# Shaping a minibinder against a GSKIP domain-containing protein

The surface we set out to cover was a largely helical stretch of a GSKIP domain-containing protein from Bdelloidea, where hydrophobic side chains lay among polar and charged ones.

The target sequence: MNERSGEQGDFLAEAQLAINDVGDGIVAEKNLSKRLNNPDDMSTGYINIKSNSNKEYCIELSLKGYRIVGYHFDDNNQPSNIYYESLQALLTNESKSYVNSFAESLQQKLFATKHQLEQDQDNDDDDDDDKDHNSNSDKQNKE

The starting binder, our initial template: SVKKKVKREVEELKKSKEPTPEEVERFLKRVALILLKAEEKAFKKGEDPEEEFDEIIKYVQEELEKMGLLKPQ

Predicted complex (target, then binder):
Amino acid sequence: MNERSGEQGDFLAEAQLAINDVGDGIVAEKNLSKRLNNPDDMSTGYINIKSNSNKEYCIELSLKGYRIVGYHFDDNNQPSNIYYESLQALLTNESKSYVNSFAESLQQKLFATKHQLEQDQDNDDDDDDDKDHNSNSDKQNKE
Amino acid sequence: SVKKKVKREVEELKKSKEPTPEEVERFLKRVALILLKAEEKAFKKGEDPEEEFDEIIKYVQEELEKMGLLKPQ
């Protein structure tokens, strides 16, 4: 346990790990802010999240934890005084859409999806008519 | 524990004789919050909550089936 300081570098790497732990289907977009992150100053990390309701958040990670600093990608002009211990805690408390998306994912796991999504693109219903075109000429088999 | 909190939410849902779709959706959001908070704590401790979550999801599925709420049609 020698150097668990959690300082520079750690926060950029920690921000990437936090993003990786957010499911892609639970938010619409997630990335590190290339405009706000400074490779020479890793005492902070900046994360962009777009919820499934298209709301955007720019989130700062530092020694104090995670906080919203803006409501557009790469925006740190509206820093909140509320800090969270994890990105998930922040999203759970600040984004109703995040909670709703997680609940929908849970519902899909529980209710064994009624896959209406894929039925509209099923070709089998239309393919049935092509069989006539096939030249089936040989139908006399009995037993 | 996480399972105890989820069990309490299931018991609360059972108080409705015929839960509306809105009541079921609210129940699922509450369970989701419980699981999200547990995931946050597990991640902070470096633990993998997957096995516990699978057990809880199976429990919820079984209870909803008993209530007739998992008749997908």
């Amino acid at each position: 346990m020698n150097e668990r300081s959690g300082e520079q570098g750690d926060f950029l790497a920690e921000a990437q790990l936090a993003i990786n732990d957010v499911g892609d289907g639970i938010v619409a977009e997630k990335n590190l802010s290339k405009r706000l992150n400074n490779p020479d100053d890793m005492s902070t990390g900046y994360i962009n999240i777009k919820s499934n309701s298209n709301k955007e958040y720019c989130i700062e990670l530092s020694l104090k934890g995670y906080r919203i600093v803006g409501y557009h990608f790469d925006d740190n002009n509206q820093p909140s005084n509320i800090y969270y211990e994890s990105l998930q805690a922040l999203l759970t408390n600040e984004s109703k859409s995040y909670v709703n998306s997680f609940a929908e994912s849970l519902q899909q796991k529980l209710f064994a999806t009624k896959h209406q999504l894929e039925q509209d693109q099923d070709n089998d219903d239309d393919d049935d008519d092509d069989k006539d075109h096939n030249s089936n000429s040989d139908k006399q088999n009995k037993e | 524990s996480v399972k105890k909190k989820v069990k309490r939410e299931v018991e609360e849902l059972k108080k409705s004789k015929e839960p509306t779709p809105e009541e079921v959706e609210r129940f699922l959001k509450r369970v989701a919050l419980i699981l999200l908070k547990a995931e946050e704590k597990a991640f902070k401790k470096g633990e993998d909550p997957e096995e516990e979550f699978d057990e809880i999801i199976k429990y919820v599925q079984e209870e909803l089936e008993k209530m007739g709420l998992l008749k997908p049609q």

All structures and binding effects came from computer models, not measurements. The binder's second helix ran along the target from Glu85 to Gln107, while its third helix and tail met target Leu110 and Phe111. A script chose substitutions in the binder, and each trial was compared with the template, the best design up to then.

## Arginine in place of Lys29, lysine in place of Leu36, valine in place of Glu39

These substitutions were predicted to make the binder less sticky, and no reliable pose emerged. Lys29 had hydrogen-bonded to target Asn100, and Glu39 had grazed Gln88. Leu36 had rested against target Thr92, Tyr98 and Phe102, probably a poor home for a charge.

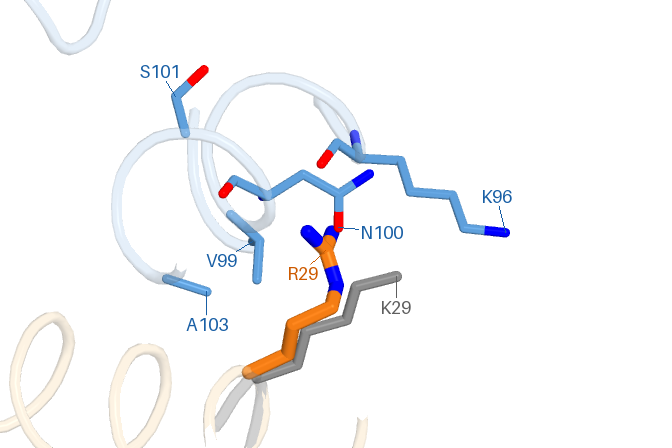
Arginine in place of Lys29, superimposed near target Asn100, with the old side chain gray, the new orange and the target blue. Throughout, dashed lines are the polar contacts of just the one model drawn; only those that persist from model to model count as bonds in the text.

## Valine in place of Ala32, isoleucine in place of Leu36, methionine in place of Leu69

This form was predicted to grip less tightly, with its placement uncertain. Ala32 had nestled against target Phe102 and Ala103, while Leu69 only brushed Phe111. All the newcomers were hydrophobic, so shape may have mattered at positions 32 and 36.

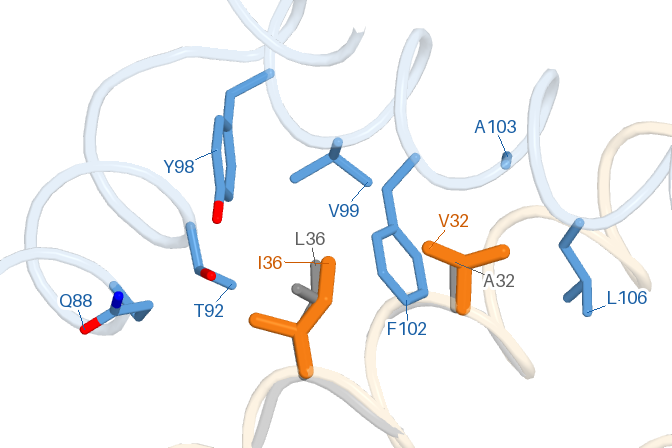
Valine and isoleucine in place of Ala32 and Leu36, superimposed near target Phe102.

## Leucine in place of Ala32, tyrosine in place of Leu36, valine in place of Glu39

Swapped into the template, these impaired modelled binding and left no dependable pose. Larger side chains at 32 and 36 may have crowded target Phe102.

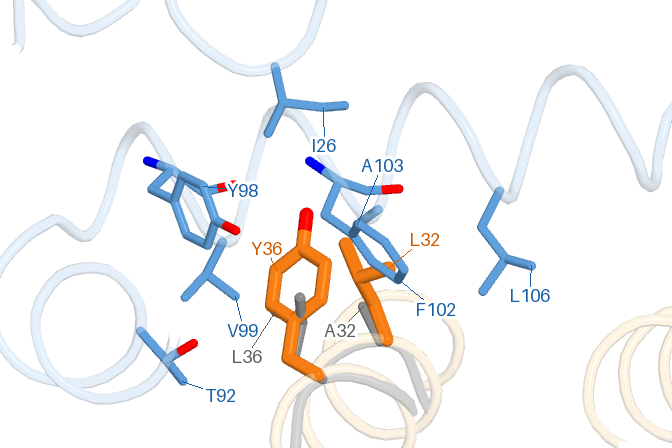
Leucine and tyrosine in place of Ala32 and Leu36, superimposed near target Tyr98 and Phe102.

## Arginine in place of Lys4, methionine in place of Glu39, glutamate in place of Asp54

The computed effect was favorable, and this became the template. Where glutamate had skimmed target Gln88, the flexible, nonpolar methionine lay against both Gln88 and Phe102. It was the likeliest contributor, since positions 4 and 54 made no lasting contact.

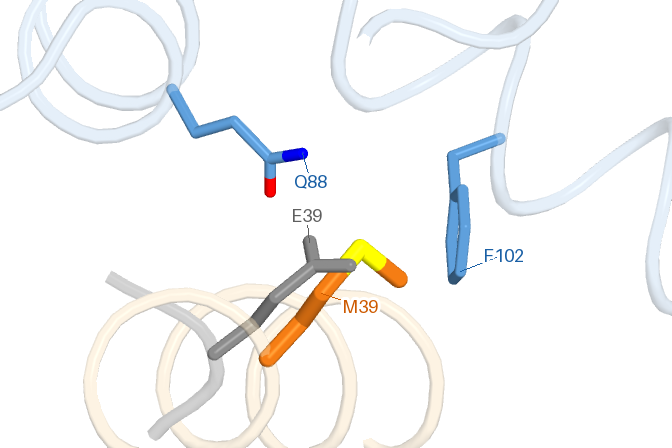
Methionine in place of Glu39, beside target Gln88 and Phe102.

## Tyrosine in place of Leu33, lysine in place of Leu36, arginine in place of Lys44

These substitutions were expected to weaken binding greatly, and the pose became uncertain. Leu33 had only grazed target Thr92, and arginine kept the charge with which Lys44 had paired with Glu85. Suspicion fell again on lysine at 36, amid target Tyr98, Val99 and Phe102.

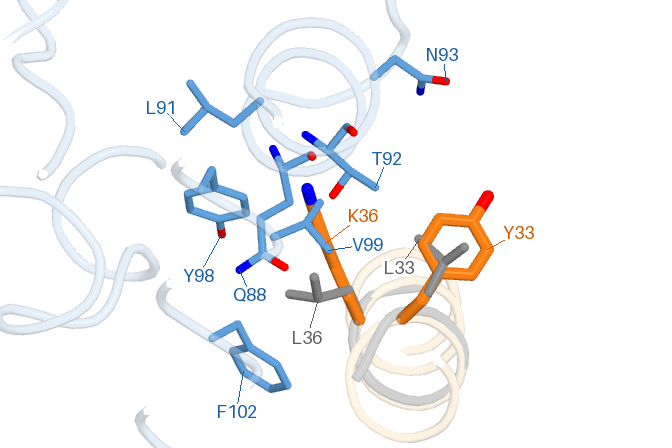
Tyrosine and lysine in place of Leu33 and Leu36, superimposed near target Thr92 and Phe102.

## Isoleucine in place of Leu28, arginine in place of Glu62, isoleucine in place of Leu70

The binder came out stickier in the prediction, and we carried it forward. Ile28 added target Leu106 to its Gln107 contact, Ile70 stayed on Phe111, and Arg62 had no steady partner. As the pose shifted, binder Leu35 reached Leu106 and Gln61 hydrogen-bonded to the target's Lys109 backbone. Closer hydrophobic packing plausibly helped.

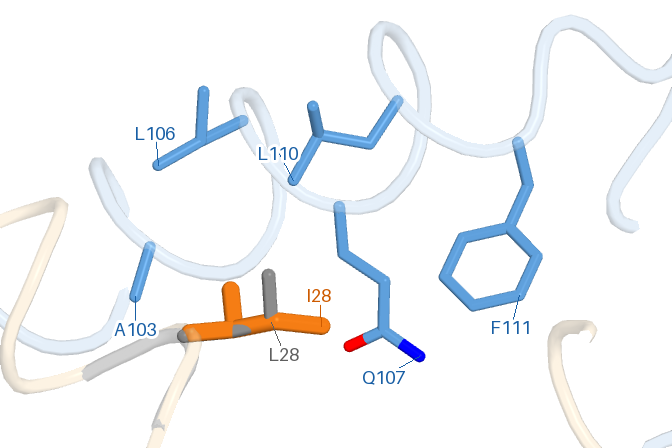
Isoleucine in place of Leu28, superimposed near target Leu106 and Gln107.

## Lysine in place of Glu25

This form was predicted to grip more tightly and became the template. The pose moved, but neither side chain touched the target consistently, so contacts offered no explanation. Perhaps a positive charge suited this acidic target at longer range.

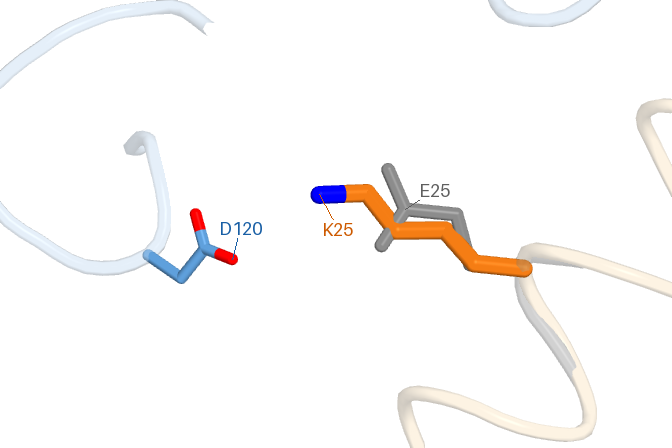
Lysine in place of Glu25, superimposed, with target Asp120.

## Leucine in place of Val24, arginine in place of Ala32, lysine in place of Leu36

Introducing these severely impaired predicted binding, leaving no trustworthy pose. Val24 had touched target Phe111. Positions 32 and 36 now brought long, charged side chains to the spot beside target Phe102, where they would probably have been costly to bury.

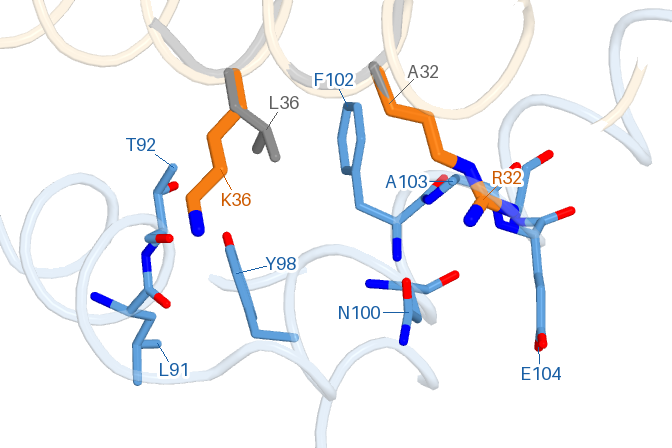
Arginine and lysine in place of Ala32 and Leu36, superimposed near target Phe102 and Ala103.

## Lysine in place of Arg4, alanine in place of Ile28, glutamate in place of Lys37

The modelled effect was unfavorable. Ile28 had spanned target Leu106, Gln107 and Phe111, whereas alanine reached only Gln107. With positions 4 and 37 lacking steady contacts, lost hydrophobic packing was the simplest reading.

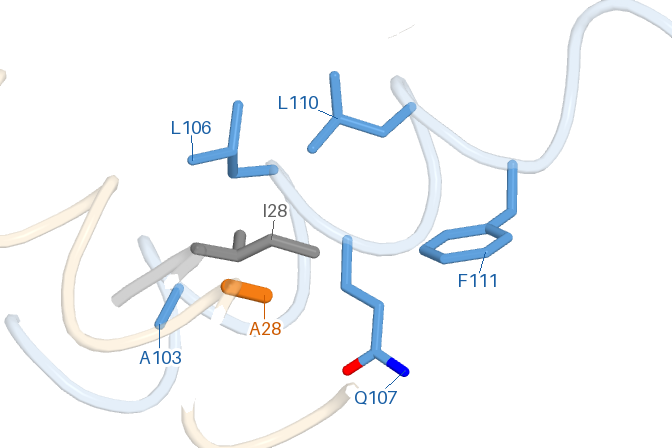
Alanine in place of Ile28, near target Leu106, Gln107 and Phe111.

## Glutamine in place of Leu36, glutamine in place of Glu40, glutamate in place of Lys44

Binding was expected to weaken sharply, and no convincing pose remained. Glu40 had rested on target Ala89. Glutamine at 36 brought a polar group to target Val99 and Phe102, and glutamate at 44 risked repelling Glu85.

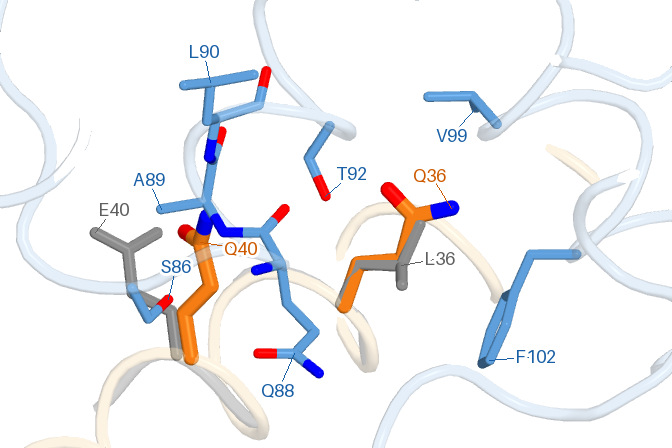
Glutamines in place of Leu36 and Glu40, superimposed near target Ala89 and Phe102.

## Asparagine in place of Glu40, valine in place of Gln61, tyrosine in place of Ile70

These made the binder far less sticky in the model. Asn40 traded target Ala89 for a hydrogen bond to Ser86. Val61 touched Leu110, Thr113 and Lys114 but lost the bond to the Lys109 backbone, and Tyr70 left Phe111 for Leu110 and Lys114. In the shifted pose, binder Ile28 also lost Phe111, and Glu65 approached the like-charged target Glu118. The new contacts apparently could not compensate.

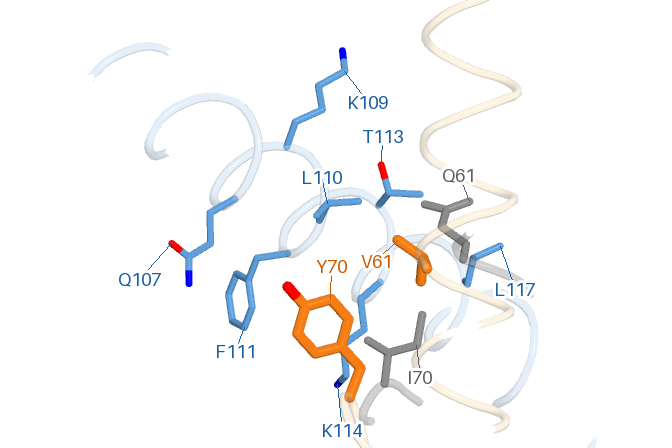
Valine and tyrosine in place of Gln61 and Ile70, near target Leu110, Phe111 and Lys114.

## Alanine in place of Lys44, methionine in place of Leu64, leucine in place of Ile70

This form was predicted to grip about as tightly, so the template stayed. Ala44 still touched target Glu85, suggesting that a positive charge there was dispensable. Met64 settled onto Phe111 and Leu70 remained there, while a shift moved Ile28 from Phe111 to Leu110.

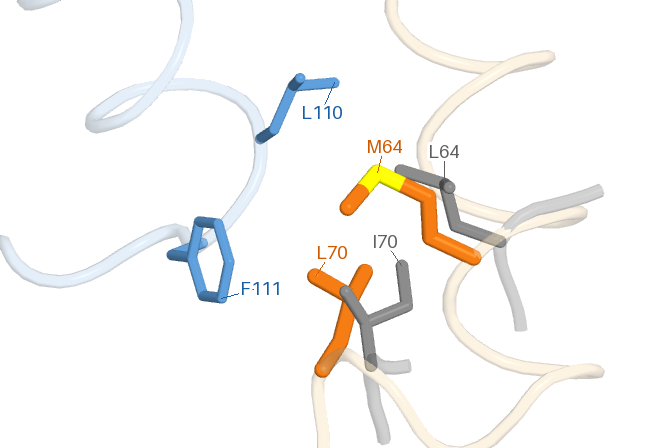
Methionine and leucine in place of Leu64 and Ile70, near target Leu110 and Phe111.

## Leucine in place of Lys29, serine in place of Leu33, tyrosine in place of Val60

Together these badly impaired computed binding, and the pose was unresolved. Leucine could not keep the hydrogen bond to target Asn100, serine offered Val99 little nonpolar surface, and tyrosine may have crowded Leu110.

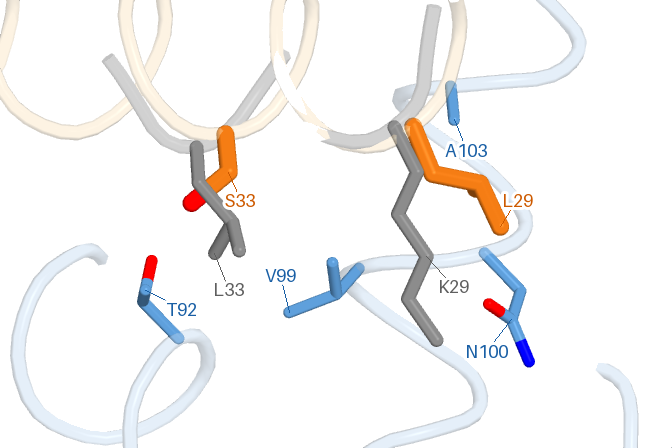
Leucine and serine in place of Lys29 and Leu33, superimposed near target Val99 and Asn100.

## Tyrosine in place of Val24, leucine in place of Ile28, tyrosine in place of Met39

The predicted effect was strongly unfavorable. In a shifted pose, Tyr24 merely brushed target Gln107 and Phe111, Leu28 lost Leu106 and Phe111, and Tyr39 lost Phe102. Bigger side chains had not bought better packing.

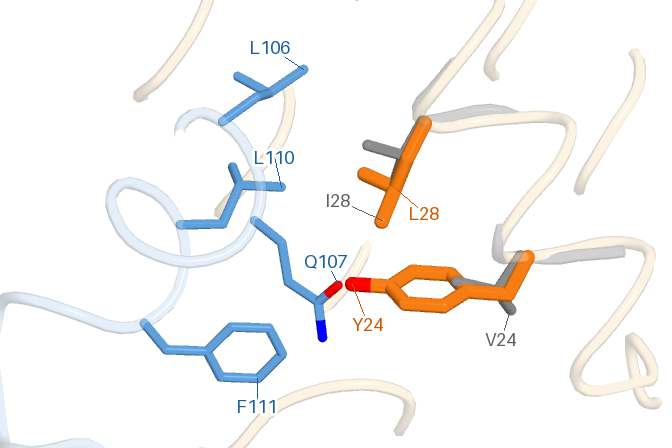
Tyrosine and leucine in place of Val24 and Ile28, superimposed near target Gln107 and Phe111.

## Glutamate in place of Lys25, isoleucine in place of Leu35, arginine in place of Glu40

These were expected to weaken binding considerably, and the binder found no reliable position. Glutamate undid the favorable charge reversal at 25. Isoleucine may also have fitted target Phe102 and Leu106 less well than Leu35 had, and arginine added bulk beside Ala89.

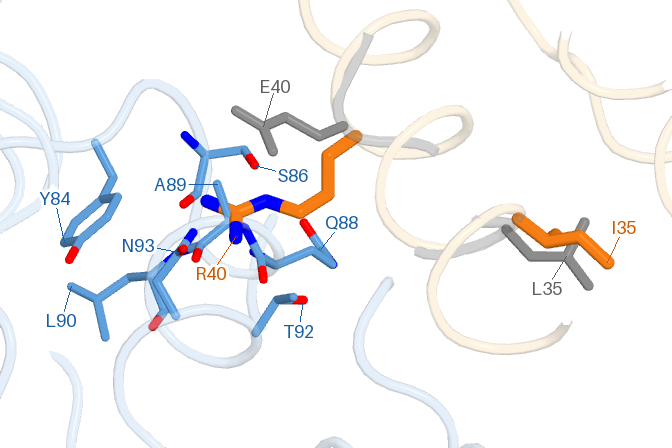
Isoleucine and arginine in place of Leu35 and Glu40, superimposed near target Gln88 and Ala89.

## Glutamate in place of Lys41, lysine in place of Glu63, valine in place of Leu69

The binder was predicted to be stickier and became the template. Lys63 newly touched target Asp125, a plausible charge match, while Glu41 had no steady partner and Val69 still only grazed Phe111. The pose shifted, bringing binder Phe43 onto Glu85, moving Ile28 from Phe111 to Leu110, and bonding Gln61 to the Leu110 backbone.

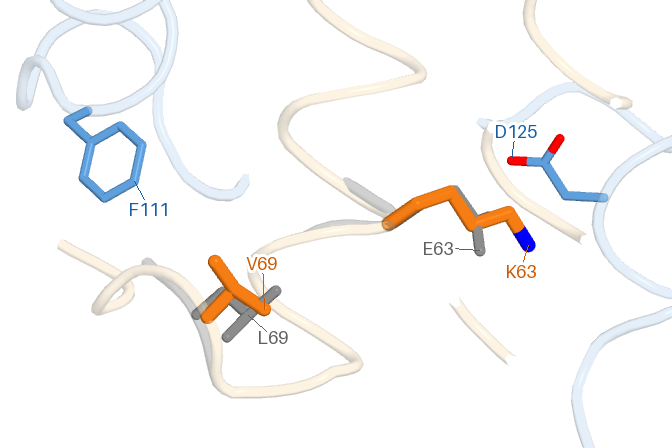
Lysine and valine in place of Glu63 and Leu69, superimposed, with target Asp125 and Phe111.

## Proline in place of Glu11

This form was predicted to grip about as tightly and was not kept. Proline can disrupt helices, but this first-helix position had no steady target contact. Elsewhere, binder Gln73 slipped off target Thr113.

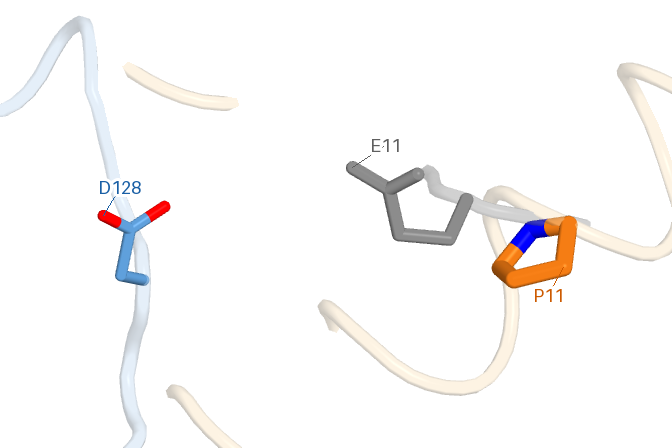
Proline in place of Glu11, with target Asp128.

## What the target asked of a binder

The best design, predicted to bind far better than the start and with a confidently modelled interface, was: SVKRKVKREVEELKKSKEPTPEEVKRFIKRVALILLKAMEEAFKKGEDPEEEFEEIIKYVQRKLEKMGVIKPQ

It carried Arg4, Lys25, Ile28, Met39, Glu41, Glu54, Arg62, Lys63, Val69 and Ile70.

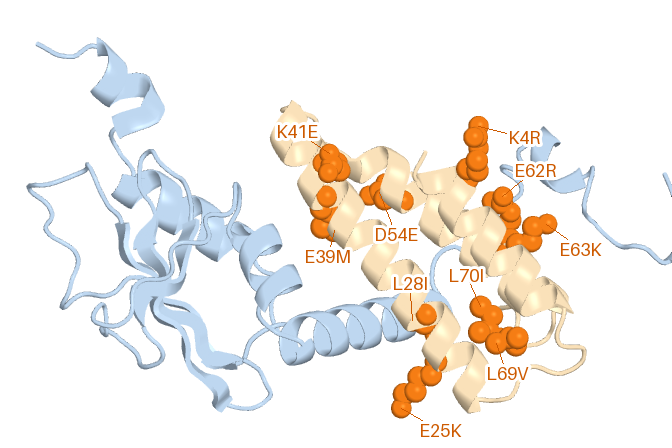
The final complex, with the target pale blue, the binder pale orange and substituted side chains as orange spheres.

Most substitutions came in groups, so individual credit remained tentative. The predictions favored a fitted hydrophobic face on the second helix: small Ala32, Leu36 and flexible Met39 around target Phe102, Leu33 on Val99, and Ile28 and Leu35 on Leu106. Binder Val60 and Ile70 extended that face over target Leu110 and Phe111.

At the margins, the favored design hydrogen-bonded Lys29 to target Asn100 and Gln61 to the target backbone. It had lysine at 25, and binder Lys58, Arg62 and Lys63 faced the acidic target residues Glu118 and Asp125.

The predictions argued against designs that enlarged Ala32, replaced Leu36, especially with a charged or polar residue, shrank Ile28, or put tyrosine into the hydrophobic face.